The target is a type II secretory pathway protein from Aliiglaciecola: MVKLLSASADSVIHEVYGARALHAAQSSMERNIKEAFPLTQDGSGSCDSLSTFSFASVPGLQNCLSVSSCTLTTGFVDETTQYYHFESTGICTAGKVTASRTVAVDAIVE

The starting binder is a nanobody, numbered sequentially along its chain: QVQLVETGGGLVQPGGSLRLSCTASGFDFGSSYMTWYRQAPGKQRELVAVIGGRNGLTNYTDSVRGRFTISRDNTKNMVYLQMNSLKPEDTAVYYCNVLATDSWGQGTQVTVSS

Predicted structure:
């Protein structure tokens, strides 16, 4: 009885924190893309990077963090074509239970 | 099944150094992000460092940047954390993990005390 009830509670926490992990991943994907393609057009986008972010100060996501990467590949077709691969993983923890979600975006700039 | 074994912890004086090791199995190690977390008494587990699989990129939480170095050996499925200039606030149980998994090892205790 006790072990069954405890397992049920962990399963519900996993489902709730999975949705929060997705929100963390999506929020960080937006930042990831903005860092690679900044609005200012000063010629200083940021890629070939790995970043982390803590959502401790964000209501609803206090137990969450994210790990995001940008990878830039050039020179396959011609010297002006750029291939970007973005990944963002959101991770939320409740006690010993961890939920995570990963989102990815590819972009081609000619 | 993901298995993670942390070793290398111990007691050191402030300013000292330790090197933690993590042996990992049960997943595609070479393509996975590997992480170190730590948990001090009465605190939540916090991310300390991350290293990418194929791209080798790294990042660190601000409190350890410049003092800790994460590295990996894909031929041995091992991840390392070199900890220099240790401070009492680094005292914690250190865990390695693969990103996006719910499996944890026993961790290794690091105590920084004079």

All structures and binding effects described here are computed predictions, not laboratory measurements.

Does Gly52→Glu/Leu57→Pro/Thr101→Ser/Asp102→Ser weaken the starting nanobody's predicted binding? In its CDR2 loop, Leu57 rests on target Asp48, Ser49 and Leu50, while Gly52 grazes that leucine. CDR3 residues Thr101 and Asp102 only brush the target.

Result: Yes, greatly, and no reliable complex is predicted. Proline may distort CDR2, though any of the mutations could contribute. The starting sequence remains the working design.

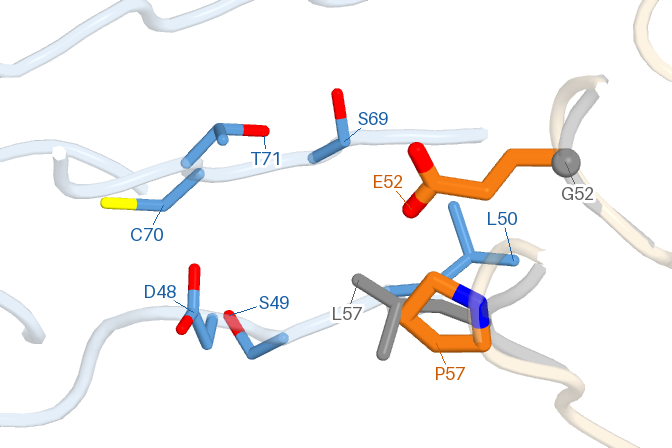
Leu57→Pro and Gly52→Glu overlaid on the earlier pose near target Asp48, Ser49 and Leu50, with old side chains gray, new ones orange and target residues blue. Throughout, dashed lines are the polar contacts of just the one model drawn; the description keeps to bonds found in a majority of the models.

What happens to binding with Tyr33→His/Val50→Leu/Leu57→Asp/Thr58→Ile? Tyr33, in CDR1, hydrogen-bonds to target Ser69. It packs against target Leu50 alongside the binder's Val50 and Leu57, while Thr58 skims it.

Result: Predicted binding drops sharply, leaving no dependable pose. Aspartate at 57 would replace a hydrophobic contact with negative charge beside target Asp48, one plausible cause.

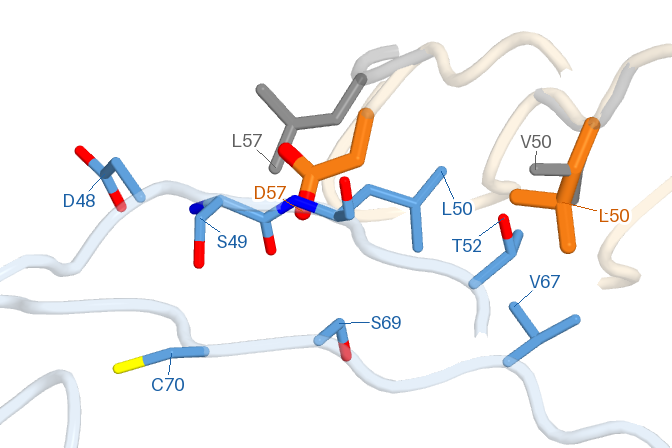
Leu57→Asp and Val50→Leu overlaid on the earlier pose near target Asp48, Leu50 and Val67.

Would one expect Ile51→Thr/Leu57→Ile/Asn59→His to bind less well than the working design? Within CDR2, Ile51 grazes target Leu50, Leu57 packs against it, and Asn59 also hydrogen-bonds to its backbone.

Result: Yes, much weaker binding is expected, with no trustworthy pose. Perhaps this patch demands a precise shape as well as hydrophobicity.

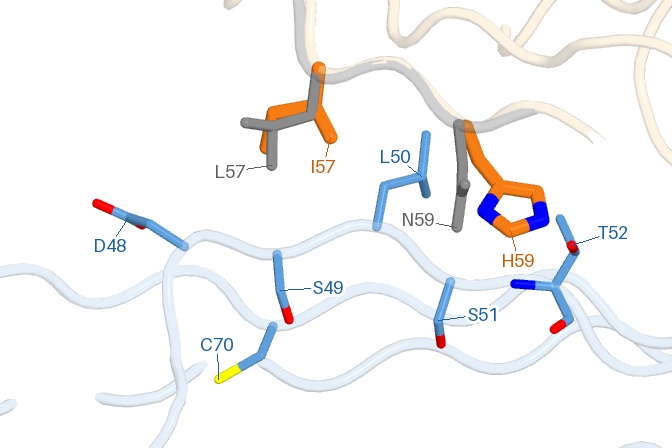
Leu57→Ile and Asn59→His overlaid on the earlier pose near target Ser49, Leu50 and Ser51.

Is Tyr33→Arg/Arg54→Gly/Ala100→Asp/Thr101→Gly a stronger or weaker candidate? Tyr33 meets target Leu50 and Ser69, Arg54 in CDR2 has no stable partner, and Ala100 and Thr101 brush target Ser100.

Result: Weaker, the prediction suggests, and its placement is uncertain. The new glycines might make the loops too flexible.

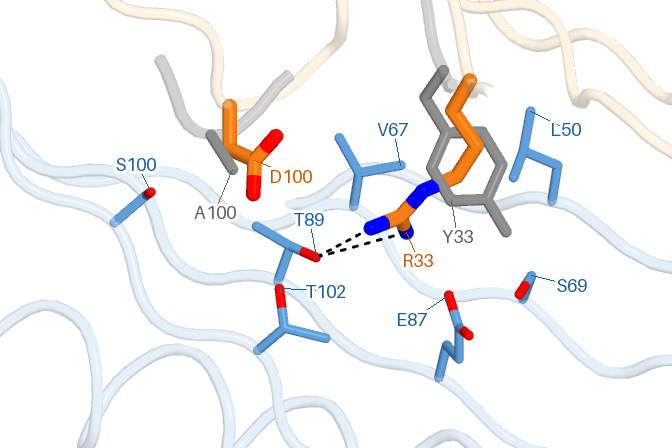
Tyr33→Arg and Ala100→Asp near target Ser69, Glu87 and Ser100.

Could Tyr33→Asn/Leu99→Met/Ala100→Gly/Asp102→Ile cost the binder some grip? Besides Tyr33's contacts, this affects CDR3, where Leu99 lies on target Val67, Thr89 and Ile91, and Ala100 and Asp102 make only glancing contact.

Result: Yes, the modelled grip loosens, and no clear pose emerges. Asparagine may be too short to replace tyrosine, though its effect is not isolated.

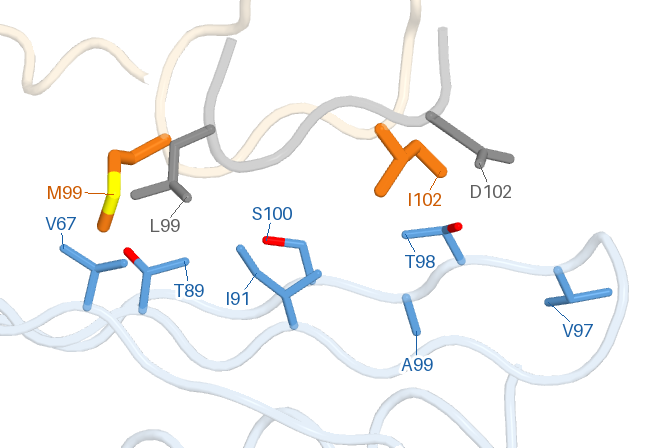
Asp102→Ile and Leu99→Met near target Val67, Ile91 and Thr98.

Does Tyr33→Phe/Ile51→His/Leu99→Ile/Asp102→Asn weaken binding? Tyr33 bonds to target Ser69 and Leu99 covers target Val67, while Ile51 and Asp102 are peripheral.

Result: Yes, severely in the prediction, which finds no convincing complex. Phenylalanine lacks tyrosine's hydrogen-bonding hydroxyl, and isoleucine branches differently from leucine; either could matter.

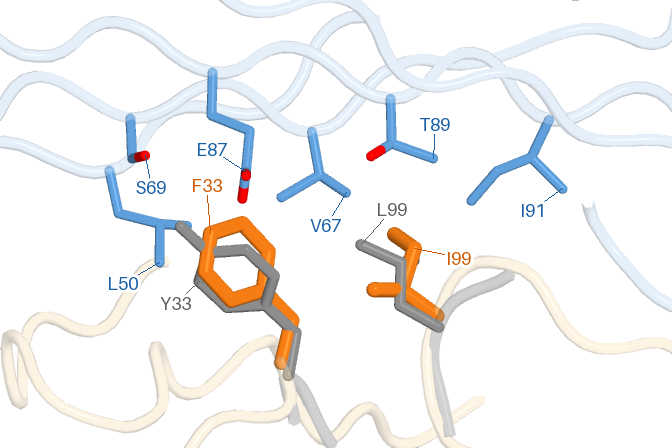
Leu99→Ile and Tyr33→Phe near target Val67, Ser69 and Ile91.

What happens to binding with Tyr33→Lys/Arg54→Lys/Asp102→Glu? Tyr33 contacts target Leu50 and Ser69, Arg54 is unengaged, and Asp102 skims target Lys96, Val97 and Thr98.

Result: Predicted binding increases, and this becomes the working design. Lys33 keeps tyrosine's contacts and adds a salt bridge to target Glu87, while Lys54 stays free. Glu102 packs on target Thr98 and Ala99 and hydrogen-bonds to His14 and Ser100, including the latter's backbone.

Binder Ala100 gains a backbone hydrogen bond with target Ser100, and Trp104 bonds to target Thr98, although Leu99 leaves target Ile91. Long, charged side chains at 33 and 102 probably help by reaching new partners, but the credit cannot be divided here.

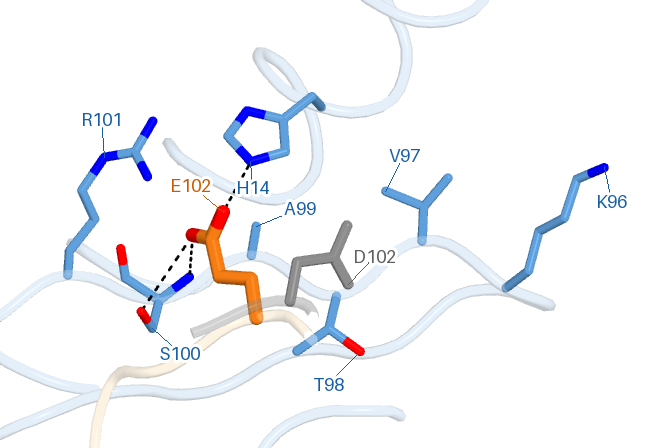
Asp102→Glu near target His14, Thr98, Ala99 and Ser100.

Would one expect Lys33→Thr/Thr58→Val/Glu102→Asp to bind less well? Lys33 reaches target Leu50, Ser69 and Glu87, Thr58 grazes target Leu50, and Glu102 engages target His14 and Thr98 through Ser100.

Result: Yes, far weaker binding is expected. Thr33 has no lasting contact, Val58 remains marginal, and Asp102 holds only target Thr98, which loses its bond to binder Trp104. Shorter side chains at 33 and 102 apparently cannot span the gaps.

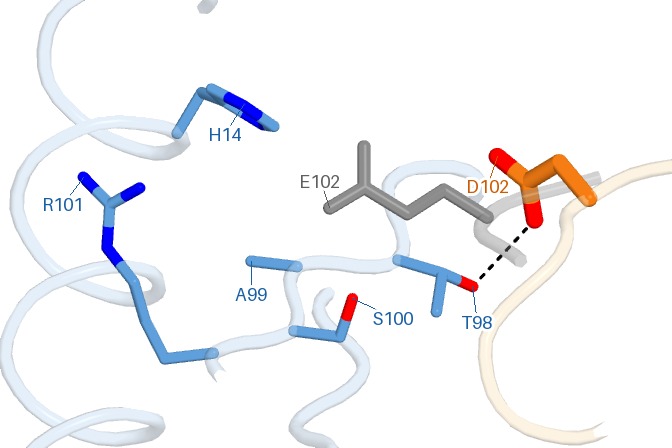
Glu102→Asp near target His14, Thr98 and Ser100.

Is Lys33→Phe alone a stronger or weaker candidate? The lysine lies against target Leu50 and bonds with Ser69 and Glu87.

Result: Much weaker, by prediction, with no reliable pose. Phenylalanine can form neither the hydrogen bond nor the salt bridge, suggesting that hydrophobic packing is insufficient here.

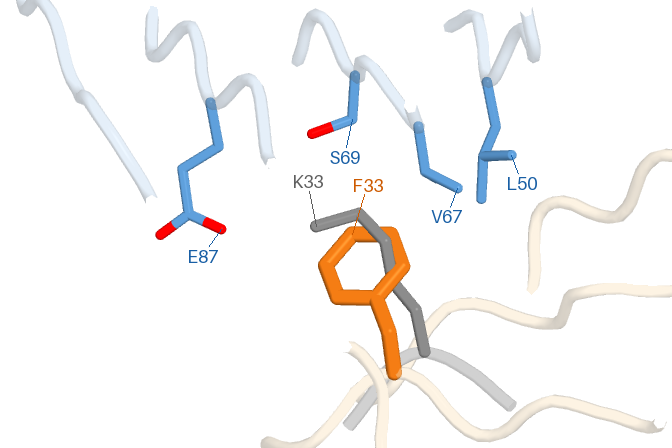
Lys33→Phe near target Leu50, Ser69 and Glu87.

Could Gly52→Ser cost the binder some grip? This CDR2 glycine only brushes target Leu50.

Result: No, the predicted grip tightens, and the mutation joins the working design. Ser52 touches just as lightly, so contacts do not explain the gain. It may steady the loop.

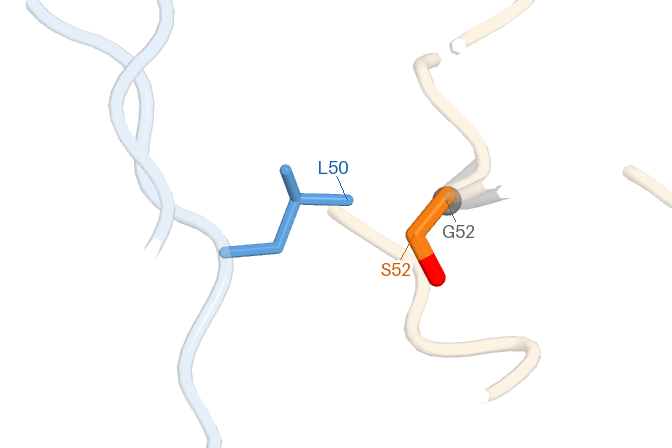
Gly52→Ser beside target Leu50.

Does Ala100→Asp weaken binding? The alanine hydrogen-bonds through its backbone to target Ser100.

Result: No, predicted binding looks essentially unaffected, and alanine stays. Asp100 preserves the bond, which needs no particular side chain, and binder Leu99 regains target Ile91.

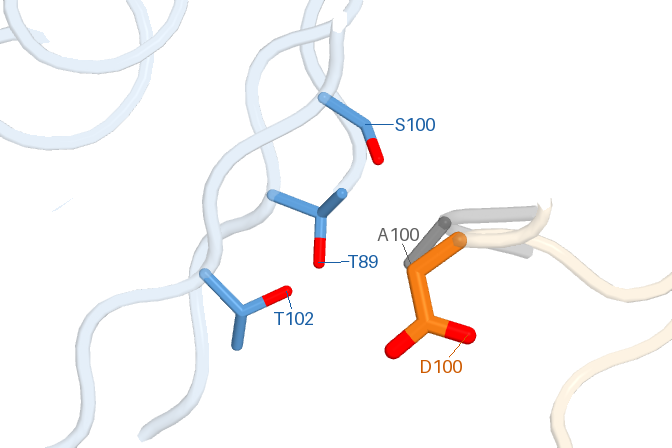
Ala100→Asp near target Thr89, Ser100 and Thr102.

What happens to binding with Lys33→Phe/Ser52→Ala/Gly53→Ser/Glu102→Asp? Lys33 pairs with target Glu87, Ser52 skims target Leu50, and Gly53 has no steady contact. Glu102 now adds a salt bridge with target Arg101 to its contacts around His14.

Result: Predicted binding falls steeply, without a credible pose. Phe33 was very damaging alone and could account for this.

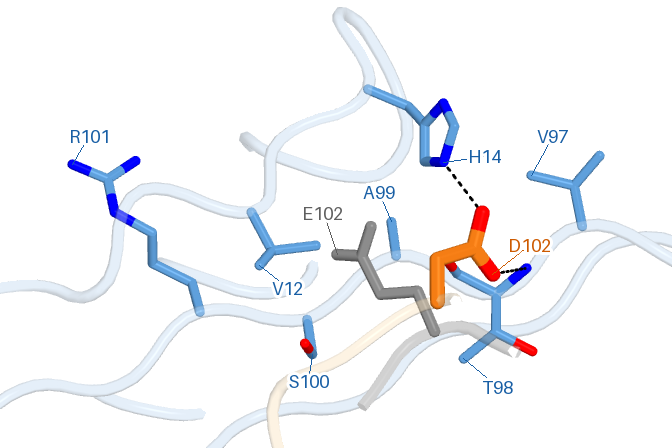
Glu102→Asp near target His14, Ser100 and Arg101.

Would one expect Leu57→Phe/Leu99→Phe/Ala100→Ser to bind less well? Leu57 covers target Asp48 through Leu50, Leu99 covers target Val67 and Thr89, and Ala100's backbone bonds to target Ser100.

Result: Yes, far poorer binding is expected, and the placement is unresolved. Aromatic rings may be too bulky for one or both leucine sites.

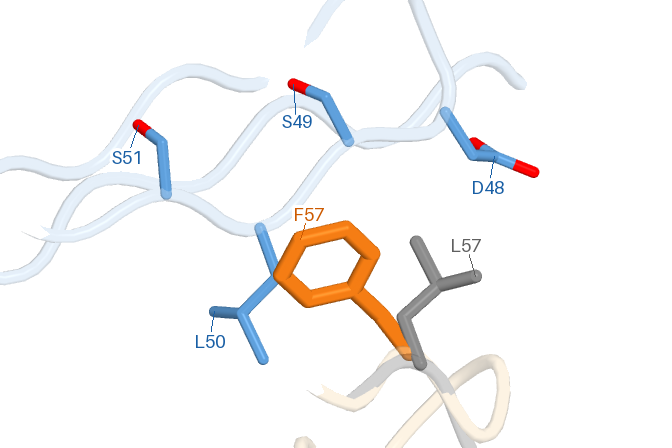
Leu57→Phe overlaid on the earlier pose near target Asp48, Ser49 and Leu50.

Is Ile51→Tyr a stronger or weaker candidate? The isoleucine makes only slight contact with target Leu50.

Result: Neither; it is predicted to be about equivalent and is not kept. Tyr51 stays peripheral. Binder Ser52 packs on target Leu50, Lys54 pairs with target Glu87, and Asn55 bonds to target Ser49's backbone, yet these extra contacts bring no clear benefit.

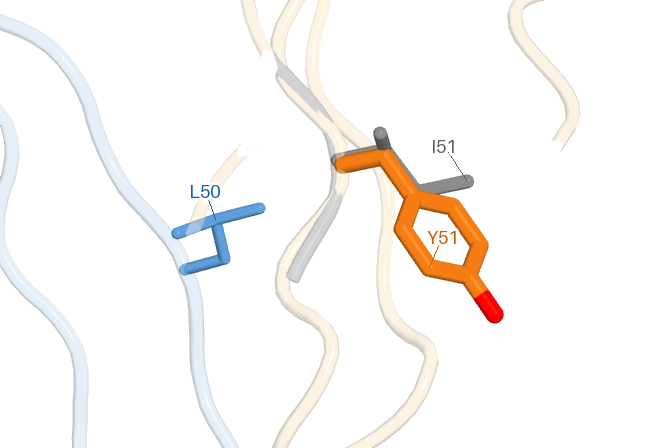
Ile51→Tyr beside target Leu50.

Could Phe29→Asp/Ser31→Thr/Met34→Leu/Gly56→Asn cost the binder some grip? The first three lie in CDR1 and the last in CDR2, all without stable target contacts.

Result: No, the modelled grip tightens, and all four enter the working design. The new residues have no steady contacts either, so any explanation, such as better loop shape, is speculative.

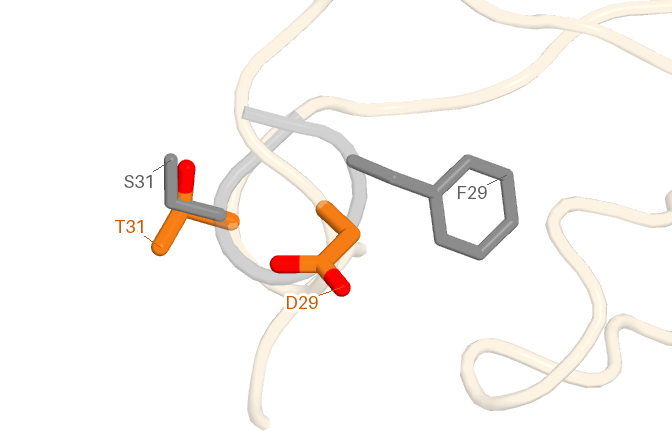
Phe29→Asp and Ser31→Thr, with no target residue close enough to draw.

Does Asn55→Val/Asn59→Ala/Ala100→Tyr weaken binding? Asn55 now hydrogen-bonds to target Asp48, Asn59 to target Leu50's backbone, and Ala100's backbone to target Ser100.

Result: Yes, predicted binding weakens greatly. Val55 just grazes Asp48 and Ala59 merely packs on Leu50, while Tyr100 retains the backbone bond. Framework residue Gln44 also loses its bond to target Asn63. Removing the asparagines' polar groups is a likely cause.

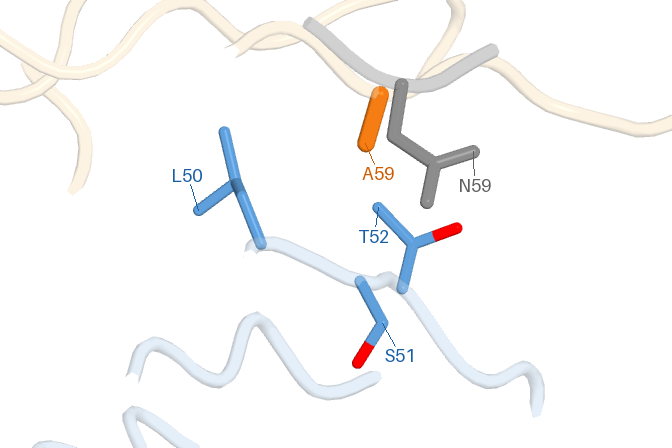
Asn59→Ala near target Leu50, Ser51 and Thr52.

What happens to binding with Glu102→Asp alone? The glutamate engages target His14 and the stretch from Thr98 to Arg101.

Result: Predicted binding decreases, so glutamate stays. Asp102 only brushes target Thr98, and the bonds from binder Gln44 and Trp104 disappear. The charge is unchanged, so glutamate's extra methylene probably supplies essential reach.

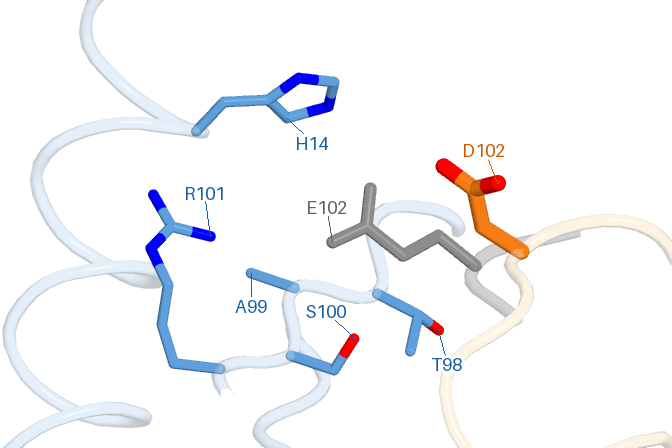
Glu102→Asp near target His14, Thr98 and Arg101.

Would one expect Thr58→Glu to bind less well? The threonine sits at the interface rim, skimming target Leu50.

Result: No, comparable binding is expected, and the working design is unchanged. Glu58 hardly touches the target, which may explain the tolerance, while binder Asn59 gains packing against target Leu50.

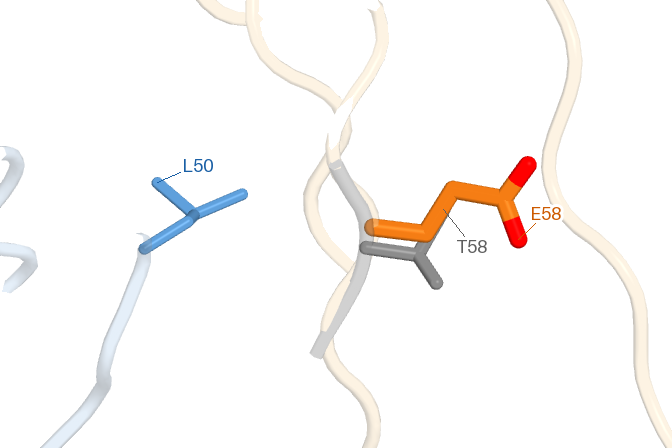
Thr58→Glu beside target Leu50.

The best design carries Phe29→Asp/Ser31→Thr/Tyr33→Lys/Met34→Leu/Gly52→Ser/Arg54→Lys/Gly56→Asn/Asp102→Glu and is predicted to bind far better than the start, with a confidently modelled interface: QVQLVETGGGLVQPGGSLRLSCTASGFDDGTSKLTWYRQAPGKQRELVAVISGKNNLTNYTDSVRGRFTISRDNTKNMVYLQMNSLKPEDTAVYYCNVLATESWGQGTQVTVSS

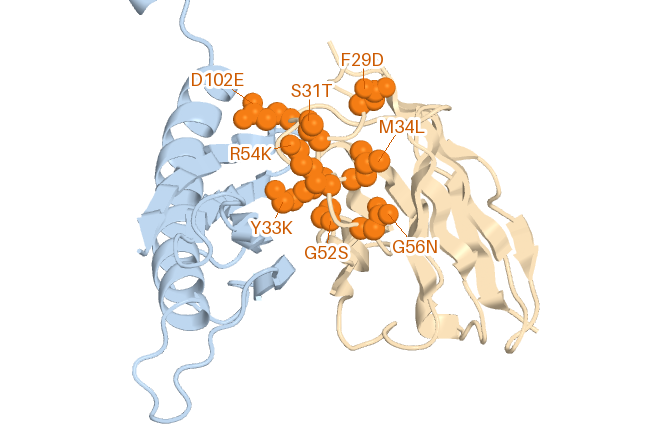
The final complex, with the target pale blue, the binder pale orange and side chains that differ from the start shown as orange spheres.

For this target, the predictions favor long, charged side chains at binder positions 33 and 102, where single mutations give the clearest evidence. Lys33 reaches target Ser69 and Glu87, and Glu102 reaches target His14, Ser100 and Arg101. Avoid phenylalanine at 33 and aspartate at 102.

The modelled packing uses aliphatic residues: binder Val50 and Leu57 on target Leu50, Leu47 on target Thr52 and Leu65, and Leu99 on target Val67 and Thr89. Binder Gln44, Asn55, Asn59 and Trp104 add hydrogen bonds. Every variant replacing Leu57, Asn59 or Leu99 fared worse, though always with other mutations present, so keeping them is prudent.

Binder positions 51, 58 and 100 each tolerate a substitution without predicted gain. Ser52 and the combined mutations at 29, 31, 34 and 56 are favored despite little or no contact, so loop residues away from the binding surface also deserve attention.